Side-chain preferences of a minibinder against Veg protein

The target is Veg protein from Bacillota: MQTNMNQLDQIKLNLDACVGKKIKLKANKGRKKIVEAEGILENTYPNIFVIKLDKSSAIKRLSYTYADILTETVELTIDNNRIGTVGL

The starting design is a 92-residue minibinder: EEEEDAMALLVALVALQHSAEDLLKEGDPGARDVARTLRPIIEAGGSVAAMKRAVRRLVRKHPRSMRRAKRRYREDFELSPRAIEFADELVQ

In silico complex, binder last:
């Protein structure tokens, strides 16, 4: 099924362009647990990306897959633009 | 399930690689090779079996450095239960 690869590739390309930028994230961790945080998009790897958090314990990092954005399990916002919405 | 396992394993390896880089700054013997070996595994991805095989070889080579990395790898990263299971399986 090649359609999912195109969407995931597009999400990765969008995030690659944003490495180093400040981000806001909102993640649903299951069982109605919502994580909200701010940080920097530190790295994009082929299958996952890493966020470095800004808080007073700012050495903490979070990792997600590009599929997490596609399924809206994780919402990323950079400069008030949500990443993963299709700009047709 | 195989793709979910591969992603969980990759996240565990990224966390371990970050800890190995910190250990390298602290002078841990073997941390350089751990960090250098983990990076291409993470960047290539691949099958769970291939990644585990490469990581097991690394653990045999630097068992103490890998244990030290595992002791602290959760301090900087939030890890899923499956990612923790993989790290526990691979690093004793």
């Amino acid at each position: 099924m090649q359609t999912n690869m195109n969407q995931l590739d597009q999400i990765k390309l969008n995030l690659d362009a944003c490495v180093g930028k400040k981000i806001k994230l909102k993640a649903n961790k299951g069982r109605k647990k919502i994580v909200e945080a701010e940080g920097i998009l530190e790295n994009t790897y082929p299958n996952i990306f890493v966020i470095k958090l800004d808080k007073s314990s700012a050495i903490k990092r979070l990792s997600y897959t590009y599929a997490d954005i596609l399924t809206e399990t994780v919402e990323l916002t950079i400069d008030n633009n949500r990443i993963g919405t299709v700009g047709l | 399930e195989e793709e979910e396992d591969a992603m969980a394993l990759l996240v565990a390896l990224v966390a371990l690689q970050h800890s190995a880089e910190d250990l390298l700054k602290e002078g841990d013997p073997g941390a350089r090779d751990v960090a250098r070996t983990l990076r291409p595994i993470i960047e290539a991805g691949g099958s769970v079996a291939a990644m585990k095989r490469a990581v097991r070889r690394l653990v045999r080579k630097h068992p103490r450095s890998m244990r030290r990395a595992k002791r602290r790898y959760r301090e900087d990263f939030e890890l899923s239960p499956r990612a923790i299971e993989f790290a526990d399986e691979l690093v004793q």

The site is a patch of strands and loops. The binder's first helix lies against target Tyr45, Asn47, Ile48, Arg61, Ser63 and Thr65, while binder residues 76 to 78 meet the strand carrying Arg61 and Leu62. All structures and binding effects here are computed, not measured, and may be mistaken.

Relative to the starting design, mutating phenylalanine 77 to glutamine is predicted to leave binding about the same. This binder loop position keeps target Arg61 but loses Val50. A new salt bridge from binder Asp22 to target Arg61 may compensate.

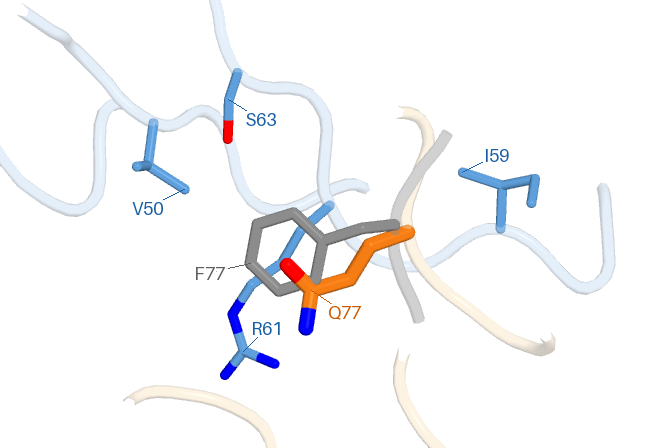
Phenylalanine 77 (gray) to glutamine (orange), with target Val50, Ile59, Arg61 and Ser63 in blue. Only one of the repeated predictions is pictured each time, with dashes for its possible hydrogen bonds; only those that persist from model to model count as bonds in the text.

Leucine 10 to phenylalanine with glutamate 43 to aspartate is classed as neutral for predicted affinity. The ring in helix 1 reaches beyond target Asn47 to Tyr45 and Ile48, without evident benefit. Either acid in helix 2 only grazes target Pro46.

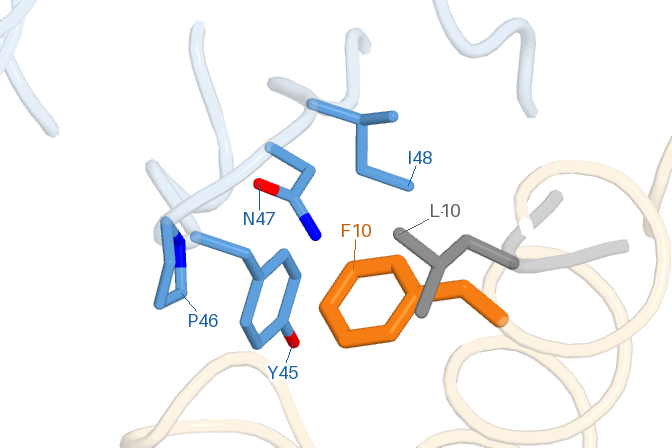
Leucine 10 to phenylalanine, with target Tyr45, Asn47 and Ile48.

With glutamate 43 to lysine and glutamate 78 to glutamine, the binder's hold is expected to loosen. The original acids brush target Pro46 and rest on Leu62, respectively. The variant cannot be placed reliably on the target, so contacts cannot show which mutation matters.

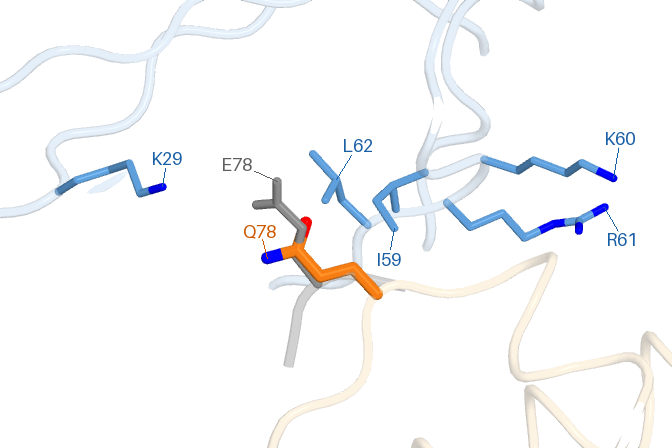
Glutamate 78 to glutamine, with target Lys29, Arg61 and Leu62.

In the histidine 18 to tryptophan variant, the modelled hold is weaker. The histidine in helix 1 lies against target Arg61, whereas tryptophan yields no dependable complex. The larger ring may simply not fit.

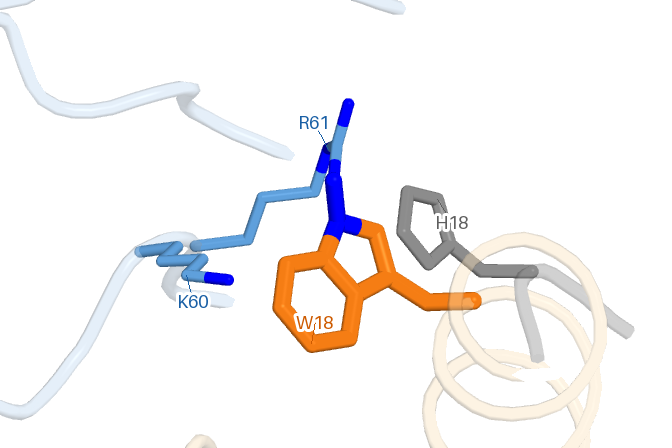
Histidine 18 to tryptophan, with target Lys60 and Arg61.

Compared with the start, still the best design so far, methionine 7 to leucine with phenylalanine 77 to tryptophan is predicted to bind similarly. The shorter leucine in helix 1 keeps target Asn47 but loses Thr65, and tryptophan covers target Val50 and Arg61 as phenylalanine does.

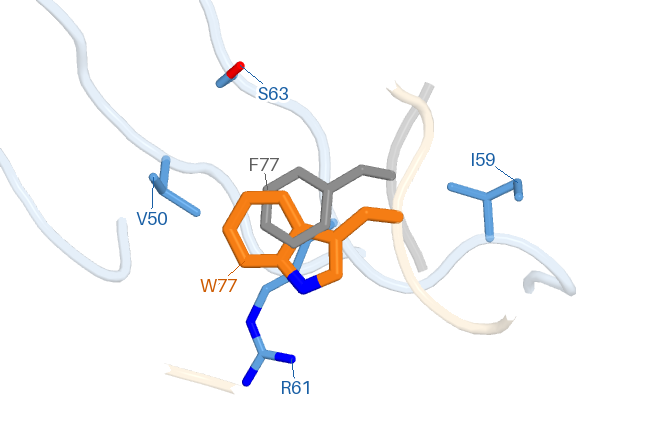
Phenylalanine 77 to tryptophan, with target Val50 and Arg61.

Valine 11 to histidine with arginine 39 to leucine greatly enhances predicted affinity, giving a new best design so far. In helix 1, valine touches only target Ser63; histidine hydrogen-bonds to it and also reaches Ile48 and Tyr64. In helix 2, leucine settles against target Tyr45, where arginine has no lasting contact. A polar ring plausibly suits the serine, and a hydrocarbon chain the aromatic tyrosine, but neither mutation is tested alone.

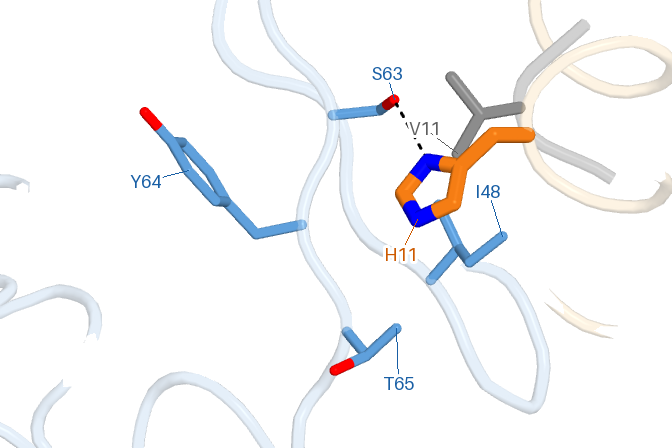
Valine 11 to histidine, with target Ile48, Ser63 and Tyr64.

Against that design, leucine 10 to phenylalanine with phenylalanine 77 to tryptophan is expected to bind about equally well. Binder Phe10 turns a glancing contact into packing with target Tyr45, Asn47 and Ile48, and binder Trp77 retains target Val50 and Arg61. Hydrogen bonds lost from binder Gln17 and His18 may offset the added packing.

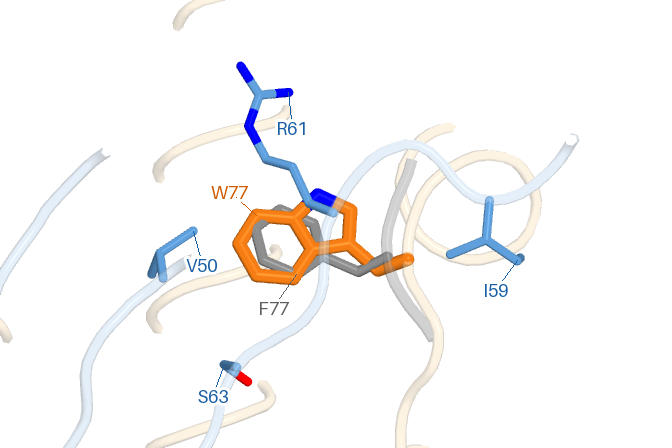
Phenylalanine 77 to tryptophan, with target Val50, Ile59 and Arg61.

Histidine 18 to valine strengthens the modelled hold and is carried forward. In this background, histidine hydrogen-bonds to target Asn43 and Tyr45 and touches Glu42 and Val50; valine meets only target Arg61. Contacts alone do not explain the gain, though a compact nonpolar group may be cheaper to bury than a polar ring.

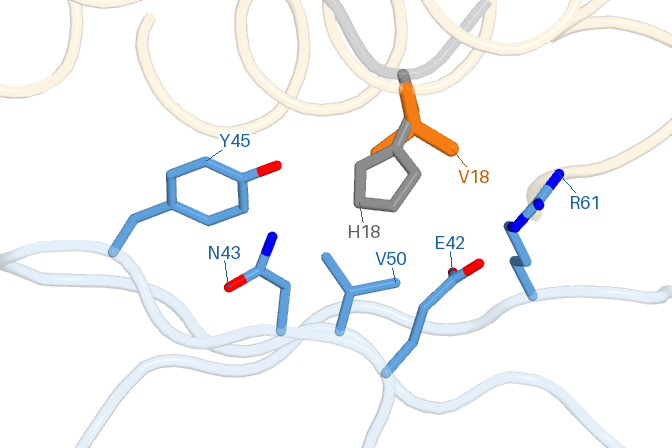
Histidine 18 to valine, with target Asn43, Tyr45 and Arg61.

Relative to the best design so far, glutamate 3 to tyrosine makes little difference to predicted binding. Near the start of helix 1, glutamate has no steady partner and tyrosine merely brushes target Ala67, suggesting a peripheral position.

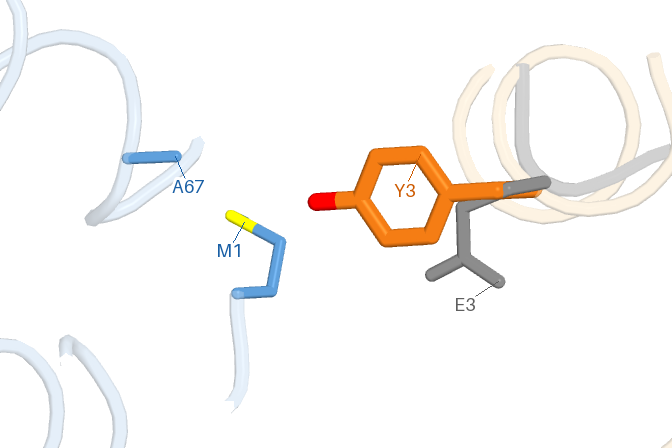
Glutamate 3 to tyrosine, with target Met1 and Ala67.

Glutamine 17 to arginine with glutamate 21 to aspartate, both in helix 1, is computed to be affinity-neutral. Arginine keeps glutamine's contact with target Tyr45 and adds a hydrogen bond, perhaps worth little in competition with water. The shorter acid loses a faint contact with the same tyrosine.

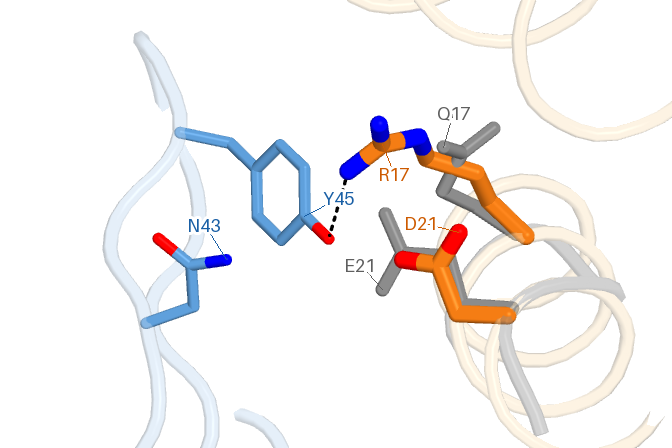
Glutamine 17 to arginine and glutamate 21 to aspartate, with target Asn43 and Tyr45.

With glutamine 17 to alanine and alanine 83 to serine, the hold is expected to stay much the same. Alanine gives up the contact with target Tyr45, so glutamine seems to contribute little there. Binder position 83, in helix 5, engages the target in neither form.

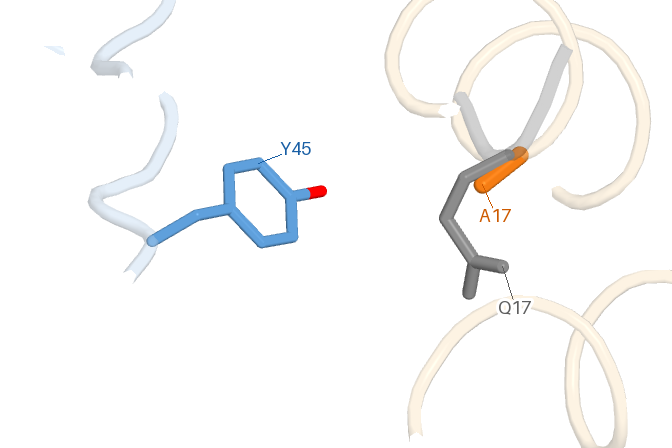
Glutamine 17 to alanine, with target Tyr45.

In the variant combining leucine 10 to tyrosine and isoleucine 84 to valine, the predicted hold is weaker. Tyrosine meets target Asn47 and Ile48 more fully than leucine, but binder Met7, Leu39 and Glu43 lose target Ile48, Tyr45 and Pro46, respectively. Since phenylalanine is tolerated in earlier backgrounds, the hydroxyl may be responsible. Alternatively, binder Val84, off the interface, may disturb the fold.

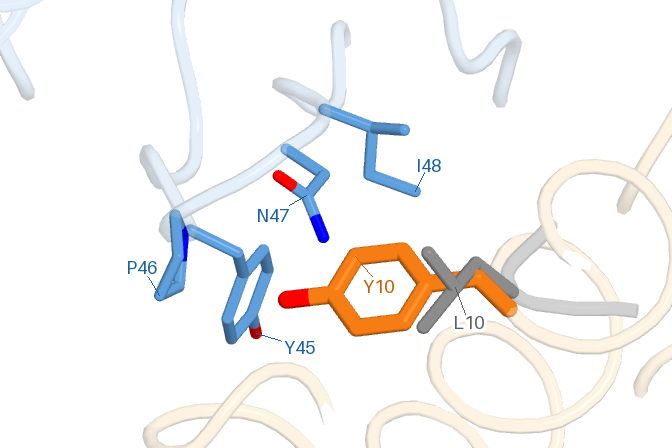
Leucine 10 to tyrosine, with target Tyr45, Pro46, Asn47 and Ile48.

Glutamate 75 to glutamine is predicted to bind about as well as the best design so far. This helix 4 position loses only a marginal contact with target Ala58, and its charge appears dispensable.

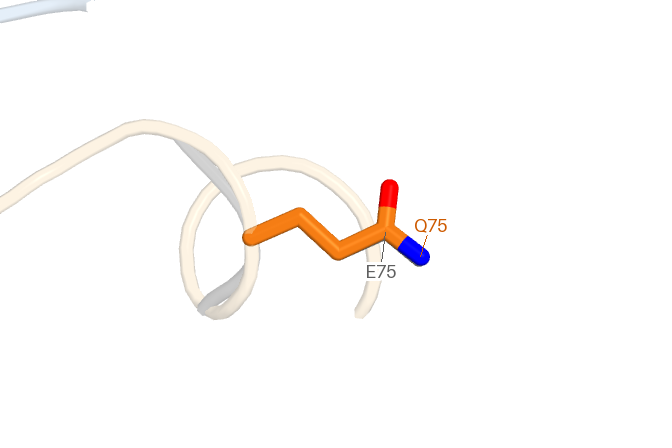
Glutamate 75 to glutamine, with no target residue near enough to draw.

Valine 18 to alanine with phenylalanine 77 to valine reduces computed affinity. Both positions still touch target Arg61, but binder Val77 misses target Val50, and binder Asp76 loses its salt bridge to that arginine. The earlier glutamine at 77 also misses Val50 without penalty, so the cause may instead be the alanine, or shrinking both side chains together.

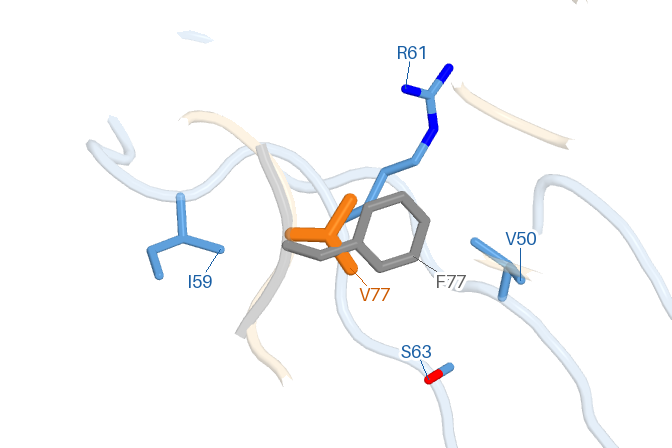
Phenylalanine 77 to valine, with target Val50 and Arg61.

When aspartate 76 to methionine accompanies glutamate 78 to asparagine, the hold is expected to loosen. Binder position 76, in helix 4, keeps its backbone hydrogen bonds but loses the salt bridge to target Arg61. Position 78 retains target Leu62 while losing the Lys29 salt bridge, the Ile59 contact and a backbone bond to Arg61. Removing acids beside these basic residues is a likely cause, though the two effects cannot be separated.

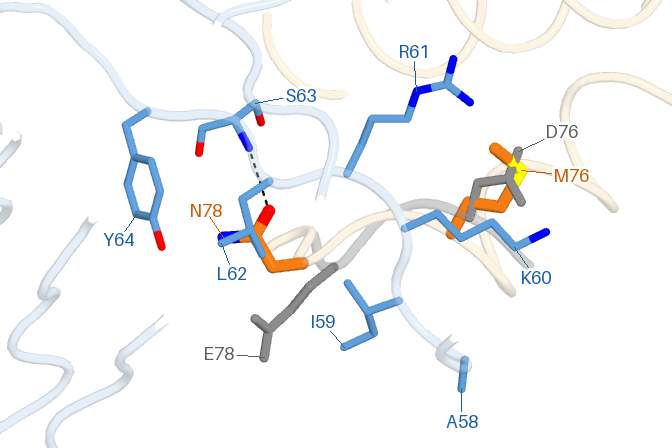
Aspartate 76 to methionine and glutamate 78 to asparagine, with target Ile59, Lys60, Arg61 and Leu62.

In the variant with glutamine 17 to lysine and arginine 57 to lysine, the modelled hold is essentially unchanged. Like arginine at 17, lysine adds a hydrogen bond to the existing contact with target Tyr45. Binder position 57, in helix 3, stays off the interface.

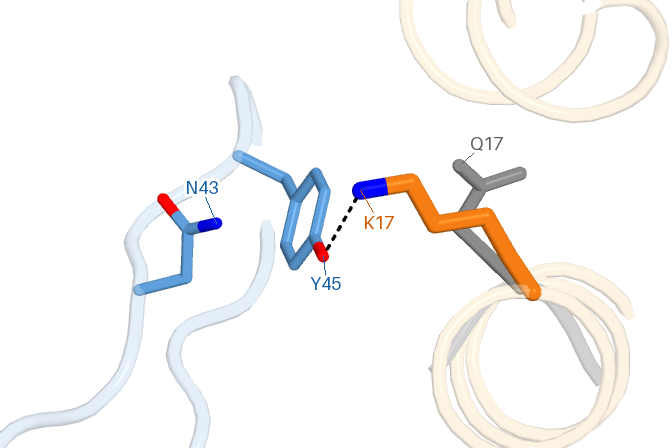
Glutamine 17 to lysine, with target Asn43 and Tyr45.

Relative to the best design so far, glutamate 1 to serine with glutamine 17 to leucine is predicted to bind better, and both are kept. The binder's first residue has no stable target contact either way, while leucine takes over glutamine's place against target Tyr45. Nonpolar packing on that ring is the likelier explanation, although no variant isolates it.

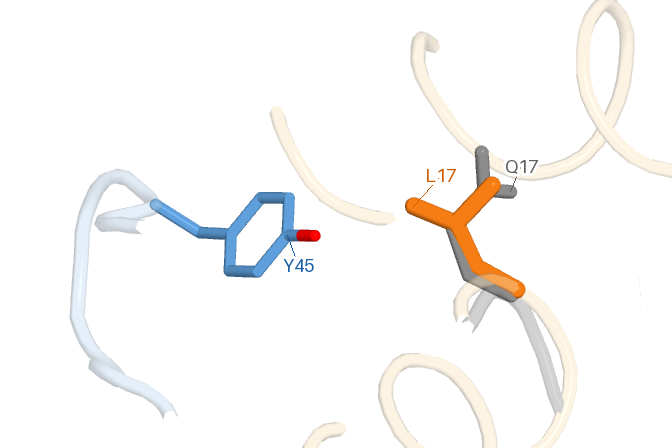
Glutamine 17 to leucine, with target Tyr45.

The best design overall carries Ser1, His11, Leu17, Val18 and Leu39. Its interface is modelled with confidence, and it is predicted to bind far better than the start. Its sequence is: SEEEDAMALLHALVALLVSAEDLLKEGDPGARDVARTLLPIIEAGGSVAAMKRAVRRLVRKHPRSMRRAKRRYREDFELSPRAIEFADELVQ

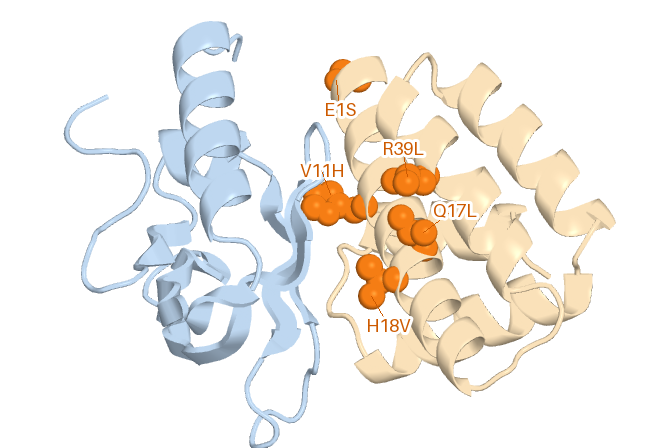
The final complex, with the target pale blue, the binder pale orange and the mutated side chains as orange spheres.

The predictions favor a nonpolar surround for target Tyr45, supplied by binder Val14, Leu17, Leu39 and Ile42. They favor histidine at binder position 11, which can both pack and hydrogen-bond at target Ser63, and a compact valine at 18 against target Arg61. Of the retained mutations, only that valine is tested alone. Along the target strand, they favor keeping binder Asp76 and Glu78, which combine backbone hydrogen bonds with salt bridges to target Arg61 and Lys29. An aromatic residue between them covers target Val50, though glutamine is tolerated in the starting design.

The predictions argue against tryptophan at binder position 18, shrinking 18 and 77 together, and removing Glu78 along with the acid at 43 or 76. Tyrosine at 10 paired with valine at 84 is also disfavored. Phenylalanine at 10 and basic residues at 17 add contacts but bring no predicted gain.